Student: The target is a nuclear transport factor 2 family protein from Alcaligenaceae.

Target sequence: MNQQKMIDEIIALDDRRIQALLDSDAQALRSLVHPDLIYTHSSSRQDTFNSYIDGVASGRMKYRSITRSAVRVRPVPCGGVLEGVVDLDITMAGVDQTMRNRFMAFWFLENGAGRLLSWASTRWNPSV

Starting binder: MSEEEQQAVLAFVLEEVYFMAEKATEGEKQQVYDKMKKYEKEMANYSEKVRAQLKKGFDEIVKKMNQ

Computed backbone of the complex, before any changes:
């Protein structure tokens, strides 16, 4: 698979993850996540496979809007690093919040499927 | 501390406490209440808006934890 096809595939996979979050579609999300996932939120709280999916399924995390910018993909033989800036509107415990985070994620590509293996975010601070 | 920085702390606190409450066994519920009390004290000087949001979030978490 050439590198441009891998880049396009990883972006498409992350688009599907975003849509699953916006739709609160835990089944779709489960199909996109590696069983060994570690998802580090900008709060430093970490989810694993089950807790990341359960957060959406239970309604603990409700995503109202997710917008990426400055997206880059750096392919490697087994997948690629996706990074950029994300603007989030979320509702948690009845409280609406907005965030802007820098993120880095790894998508693992295997046997015609792609699964999110790692995610980490920090609060984005534009060099202030 | 700016309103934006206070909102970031609020988000962190609600996420942490909600996650604790969701996983809390019956014997662990007191730890959740203690954590809530600690954060209310630490954030007592935050803006009125942020303190109101904190109370709203904690009330919802308590409701869900006791269902």
């Amino acid at each position: 698979m050439n590198q441009q096809k891998m880049i396009d595939e990883i972006i498409a996979l992350d688009d599907r993850r975003i849509q699953a979050l916006l739709d609160s579609d835990a089944q779709a999300l489960r199909s996109l996540v590696h069983p060994d996932l570690i998802y580090t939120h900008s709060s430093s709280r970490q989810d694993t496979f089950n807790s990341y999916i359960d957060g959406v399924a239970s309604g603990r995390m409700k995503y109202r809007s997710i917008t990426r910018s400055a997206v880059r993909v750096r392919p490697v033989p087994c997948g690629g690093v996706l990074e950029g800036v994300v603007d989030l509107d979320i509702t948690m415990a009845g409280v609406d919040q907005t965030m802007r985070n820098r993120f880095m994620a790894f998508w693992f590509l295997e046997n015609g499927a792609g699964r999110l293996l790692s995610w980490a975010s920090t609060r984005w601070n534009p060099s202030v | 501390m700016s309103e934006e920085e206070q909102q970031a702390v609020l988000a962190f606190v609600l996420e942490e406490v909600y996650f604790m409450a969701e996983k809390a066994t019956e014997g662990e519920k007191q730890q959740v209440y203690d954590k809530m009390k600690k954060y209310e004290k630490e954030m007592a000087n935050y803006s009125e808006k942020v303190r109101a949001q904190l109370k709203k979030g904690f009330d919802e978490i308590v409701k869900k934890m006791n269902q």

Tutor: The structures and the effect of each mutation are computed predictions, not measurements.

Student: The binder's Leu14, in helix 1, rests against target Val95. What does Leu14→Trp do?

Tutor: It ranks lower than the starting design, which remains the current lead. The binder no longer has a clear placement, perhaps because tryptophan is too bulky there.

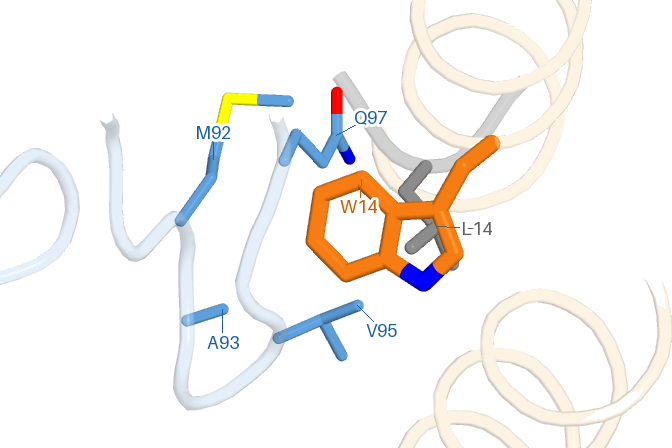
Leu14→Trp near target Met92 and Val95, with the old side chain gray, the new one orange and target residues blue. Here and below, any dashes link polar atoms that lie close in one sampled model; the discussion ignores those that don't recur across predictions.

Student: Glu15 hydrogen-bonds to target Ser43, forms a salt bridge with Arg45 and touches Met92. What about Glu15→Asp?

Tutor: This design is far more likely to bind, by the model, and becomes the current lead. Aspartate makes the same contacts, so they don't explain the gain. Being one carbon shorter, it may hold the charge in place with less flexibility to lose.

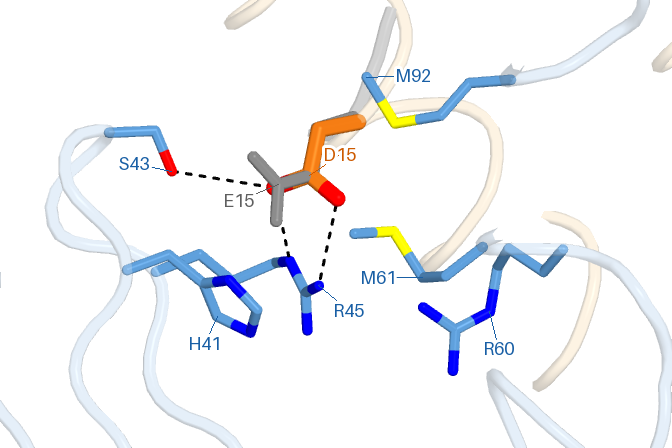
Glu15→Asp with target Ser43, Arg45 and Met92.

Student: And Asp15→Phe, putting a ring by those same target residues?

Tutor: It ranks far lower, with no reliable binding position. Phenylalanine can supply neither the hydrogen bond nor the salt bridge, and its size may add to the problem.

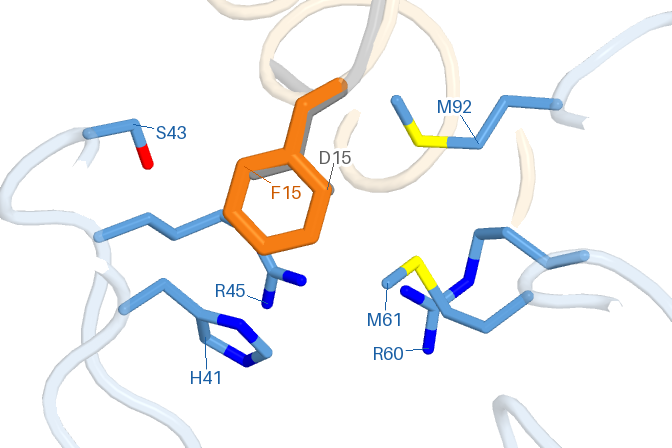
Asp15→Phe, laid onto the earlier design's pose, beside target Ser43 and Arg45.

Student: In the binder's helix 3, Glu60 and Ile61 both touch target Ala93. How does Glu60→Val + Ile61→Val fare?

Tutor: The pair is predicted to destabilize the complex. Val60 still meets Ala93, but Val61 hardly reaches it. Looser packing is a plausible cause, though the two effects can't be separated.

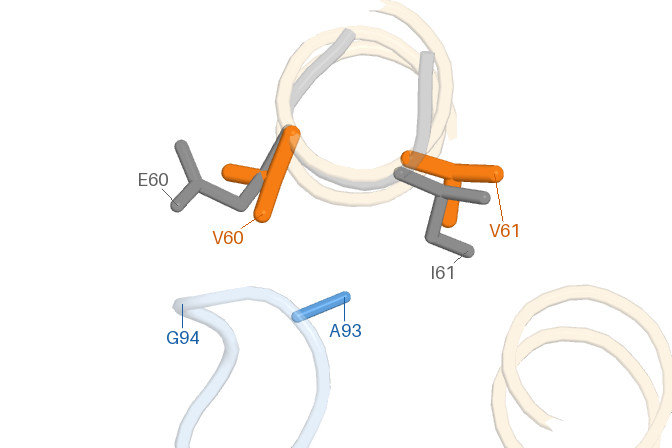
Glu60→Val + Ile61→Val by target Ala93 and Gly94.

Student: Gln53 lies against target Val95. What happens with Gln53→Leu?

Tutor: The ranking is about the same, so Gln53 stays. Leucine also touches Val95, and a more hydrophobic contact apparently adds little here.

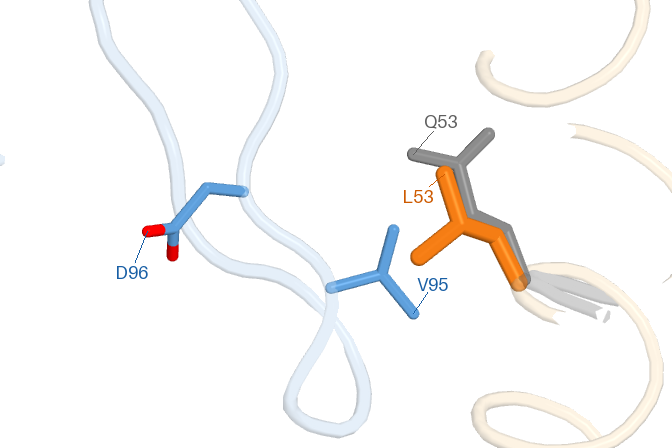
Gln53→Leu next to target Val95 and Asp96.

Student: Glu22, in helix 1, hydrogen-bonds to target Ser58 and forms a salt bridge with target Arg60. What of Glu22→Ala?

Tutor: Binding is far less likely, by the model. Alanine only grazes Arg60 and loses both polar interactions, which suggests that they anchor this part of the helix.

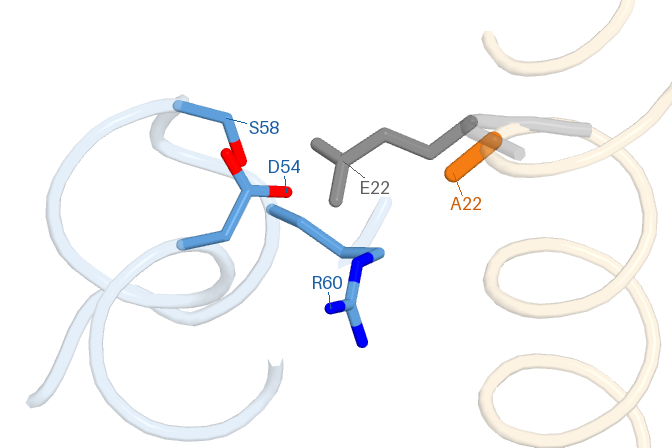
Glu22→Ala with target Asp54, Ser58 and Arg60.

Student: Phe19 sits against target Arg45, Ser51 and Arg60. How does Phe19→Ile compare?

Tutor: It ranks far lower, and the binder's placement becomes uncertain. A flat ring can lie along arginine side chains in a way that branched isoleucine probably cannot.

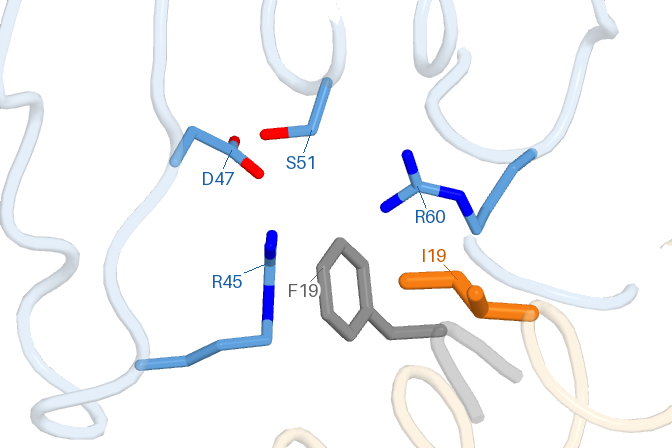
Phe19→Ile among target Arg45, Ser51 and Arg60.

Student: Back at the glutamine touching target Val95, what does Gln53→Phe do?

Tutor: It is predicted to destabilize the complex greatly. The ring still meets Val95, but the binder's Asp15 loses its hydrogen bond to target Ser43. Since leucine is tolerated, the larger ring may be nudging the binder out of position.

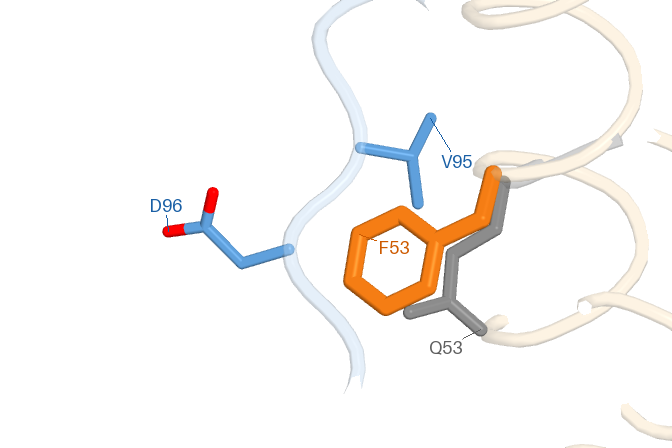
Gln53→Phe beside target Val95 and Asp96.

Student: Leu14→Ala trims another side chain on target Val95. What follows?

Tutor: The design ranks far lower and has no settled position on the target. With tryptophan also losing ground, this spot seems to need a medium-sized hydrophobic residue.

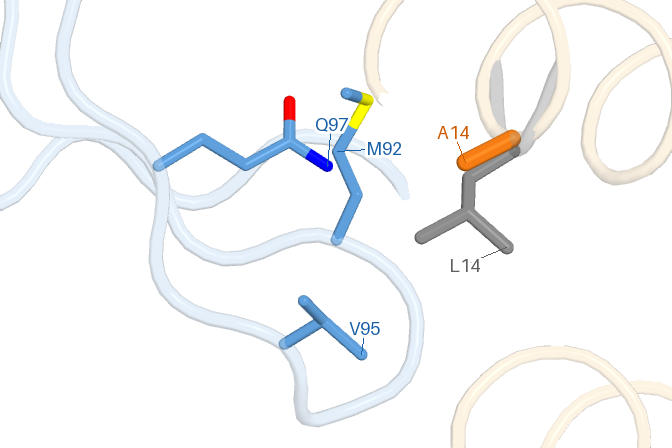
Leu14→Ala, laid onto the earlier design's pose, near target Met92, Val95 and Gln97.

Student: Tyr18 touches target Arg60 and Ala93, while Glu22 holds target Ser58 and Arg60. What about Tyr18→Trp + Glu22→Met?

Tutor: By the model, this design is far less likely to bind, and its contacts are too uncertain to read. Losing the acid could be enough, given the alanine result at 22, but tryptophan's share is unknown.

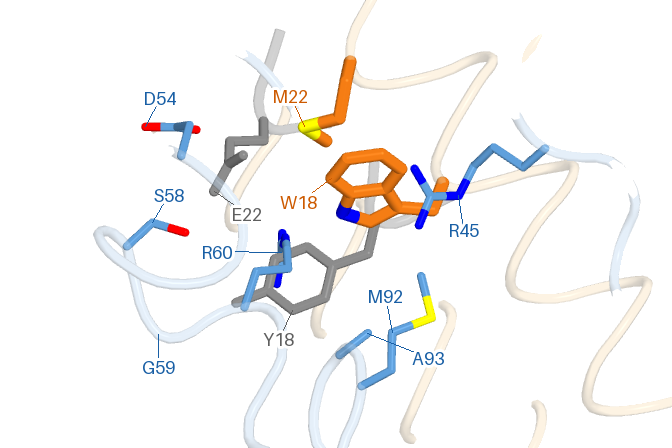
Tyr18→Trp + Glu22→Met around target Ser58, Arg60 and Ala93.

Student: What if Glu60, against target Ala93, changes alone, as Glu60→Leu?

Tutor: That ranks lower. Leucine keeps the Ala93 contact, while the binder's Lys56 shifts its packing from target Val95 to Gly94. The shift may matter, but the cause is unclear.

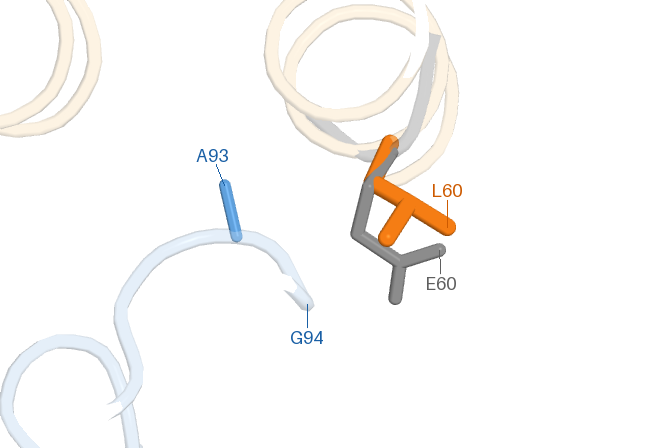
Glu60→Leu near target Ala93 and Gly94.

Student: Asp15→Asn changes the acid facing target Ser43 and Arg45 into an amide. How does it do?

Tutor: It is predicted to destabilize the complex severely, leaving no dependable arrangement. Asparagine is about the same size as aspartate but neutral, which points to the negative charge beside Arg45 as the key feature.

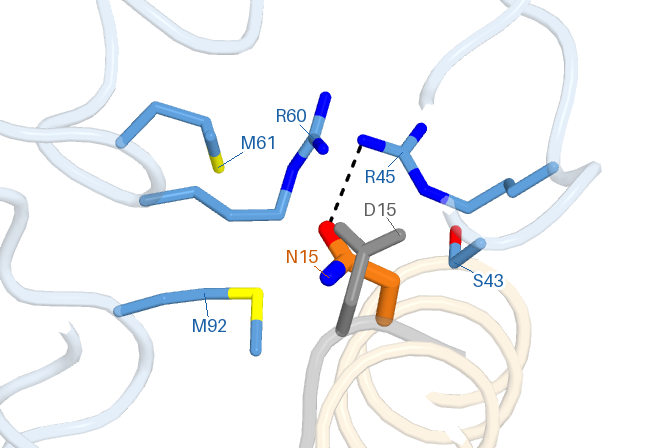
Asp15→Asn with target Ser43, Arg45 and Met92.

Student: Tyr18 contacts target Arg60 and Ala93, and Glu60 also contacts that alanine. What comes of Tyr18→Ala + Glu60→Trp?

Tutor: The pair is predicted to stabilize the complex and joins Asp15 in the current lead. Ala18 still touches target Arg60, and Trp60 spreads across target Gly59, Arg60, Ala93 and Gly94. The binder's Lys64 gains a hydrogen bond to the backbone of target Ser58, though its Lys56 loses one to the Gly94 backbone and its Glu22 comes near the like-charged target Asp54. Removing tyrosine may make room for the broad tryptophan ring, but neither mutation can be credited alone.

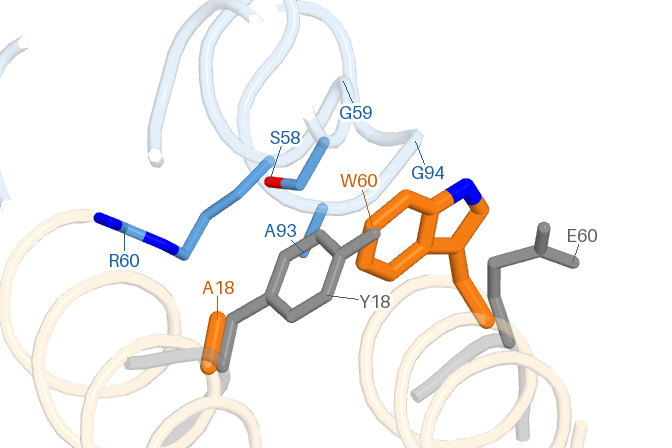
Tyr18→Ala + Glu60→Trp with target Gly59, Arg60, Ala93 and Gly94.

Student: Ser2 is in a binder loop with no lasting target contact. Does Ser2→Thr matter?

Tutor: The ranking is essentially unchanged, and serine stays. Threonine doesn't engage the target either, which probably explains it.

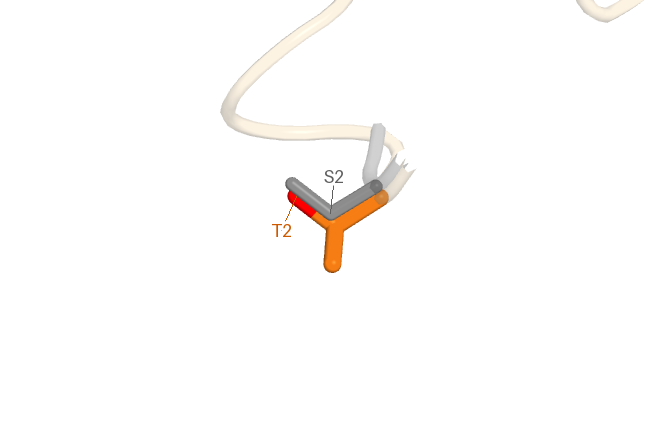
Ser2→Thr, with no target residue close enough to draw.

Student: Phe12, in helix 1, leans on target Ser43. What does Phe12→Asn give?

Tutor: It ranks higher and is carried into the current lead. Asparagine touches Ser43 too, so the contacts offer no clear explanation. A small polar side chain may suit the serine's surroundings better than a large hydrophobic one.

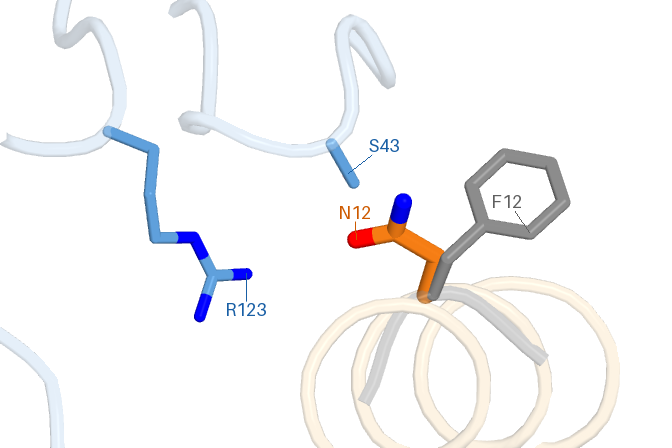
Phe12→Asn near target Ser43 and Arg123.

Student: Glu16 just brushes target Arg45, and Phe19 now rests on target Arg45 and Ser51. How about Glu16→Ser + Phe19→Leu?

Tutor: Binding is less likely, by the model. Ser16 stays marginal, Leu19 keeps Arg45 but trades Ser51 for target Arg60, and the binder's Asp15 loses its hydrogen bond to target Ser43. The missing ring is a likely cause, although the change at 16 may contribute.

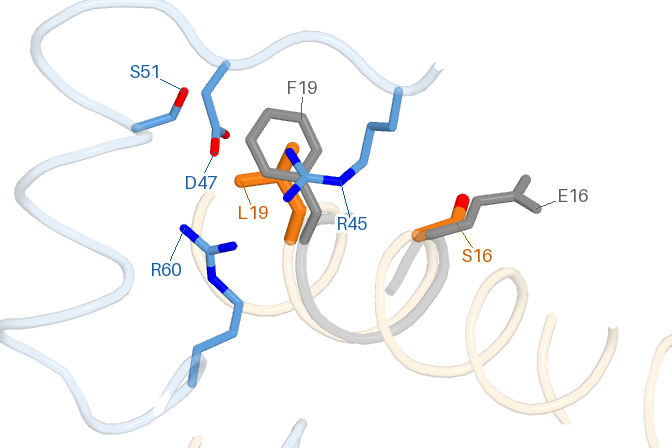
Glu16→Ser + Phe19→Leu by target Arg45, Ser51 and Arg60.

Student: Gln7 scarcely reaches target Gln97. What happens when it changes along with that same phenylalanine, in Gln7→Met + Phe19→Val?

Tutor: The design ranks far lower. Met7 remains peripheral, and Val19 touches target Arg45 and Arg60 but not Ser51. Valine's effect isn't isolated, but every design lacking Phe19 falls back, consistent with a need for the ring.

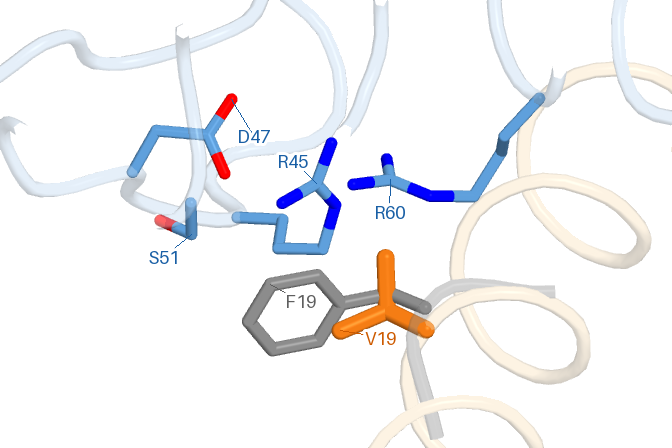
Phe19→Val among target Arg45, Ser51 and Arg60.

Student: Ala11, in helix 1, sits against target Gln97. What does Ala11→Gly do?

Tutor: It is about as likely to bind, by the model, so Ala11 stays. The Gly11 backbone and the binder's Gln7 both gain hydrogen bonds to Gln97, but glycine's tendency to loosen a helix may cancel the benefit.

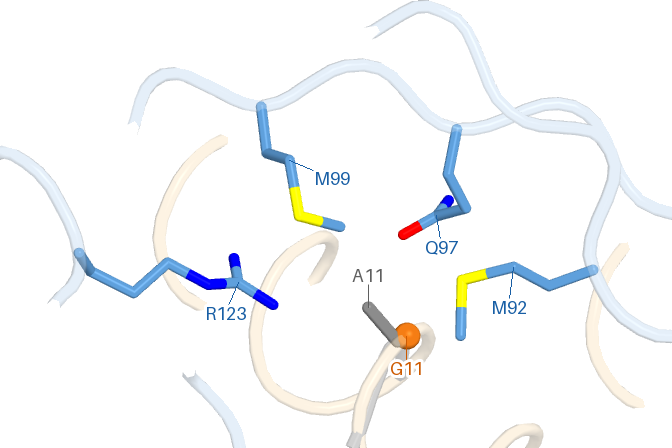
Ala11→Gly near target Met92, Gln97 and Met99.

Student: Which design is best overall?

Tutor: The one carrying Phe12→Asn + Glu15→Asp + Tyr18→Ala + Glu60→Trp. It ranks far higher than the start, and its interface is predicted with confidence.

Final binder: MSEEEQQAVLANVLDEVAFMAEKATEGEKQQVYDKMKKYEKEMANYSEKVRAQLKKGFDWIVKKMNQ

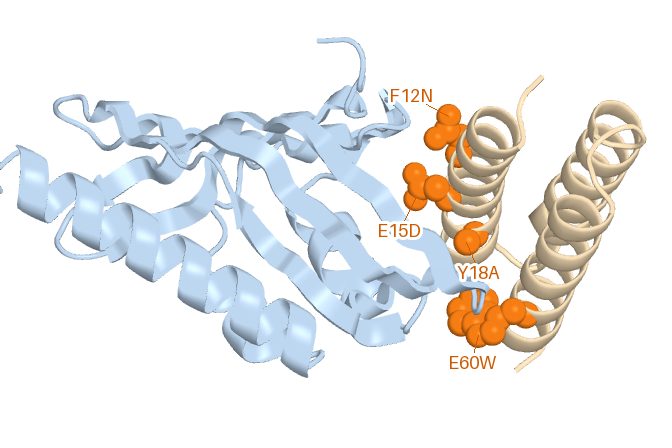
The whole final complex, with the target pale blue, the binder pale orange and side chains that differ from the start as orange spheres.

Student: So what does this target want from a binder?

Tutor: The predictions favor two acids on helix 1, each meeting a target serine and arginine: a short Asp15 at Ser43 and Arg45, and Glu22 at Ser58 and Arg60. Alongside them, they favor an aromatic Phe19 on target Arg45 and a medium-sized hydrophobic Leu14 on target Val95. Polar asparagine is preferred to phenylalanine at binder position 12. On helix 3, a broad Trp60 covering the target's loops is favored in combination with a small Ala18.

They argue against neutralizing either acid, replacing the ring at 19 with an aliphatic side chain, making position 14 much larger or smaller, and putting phenylalanine at 53 or leucine at 60.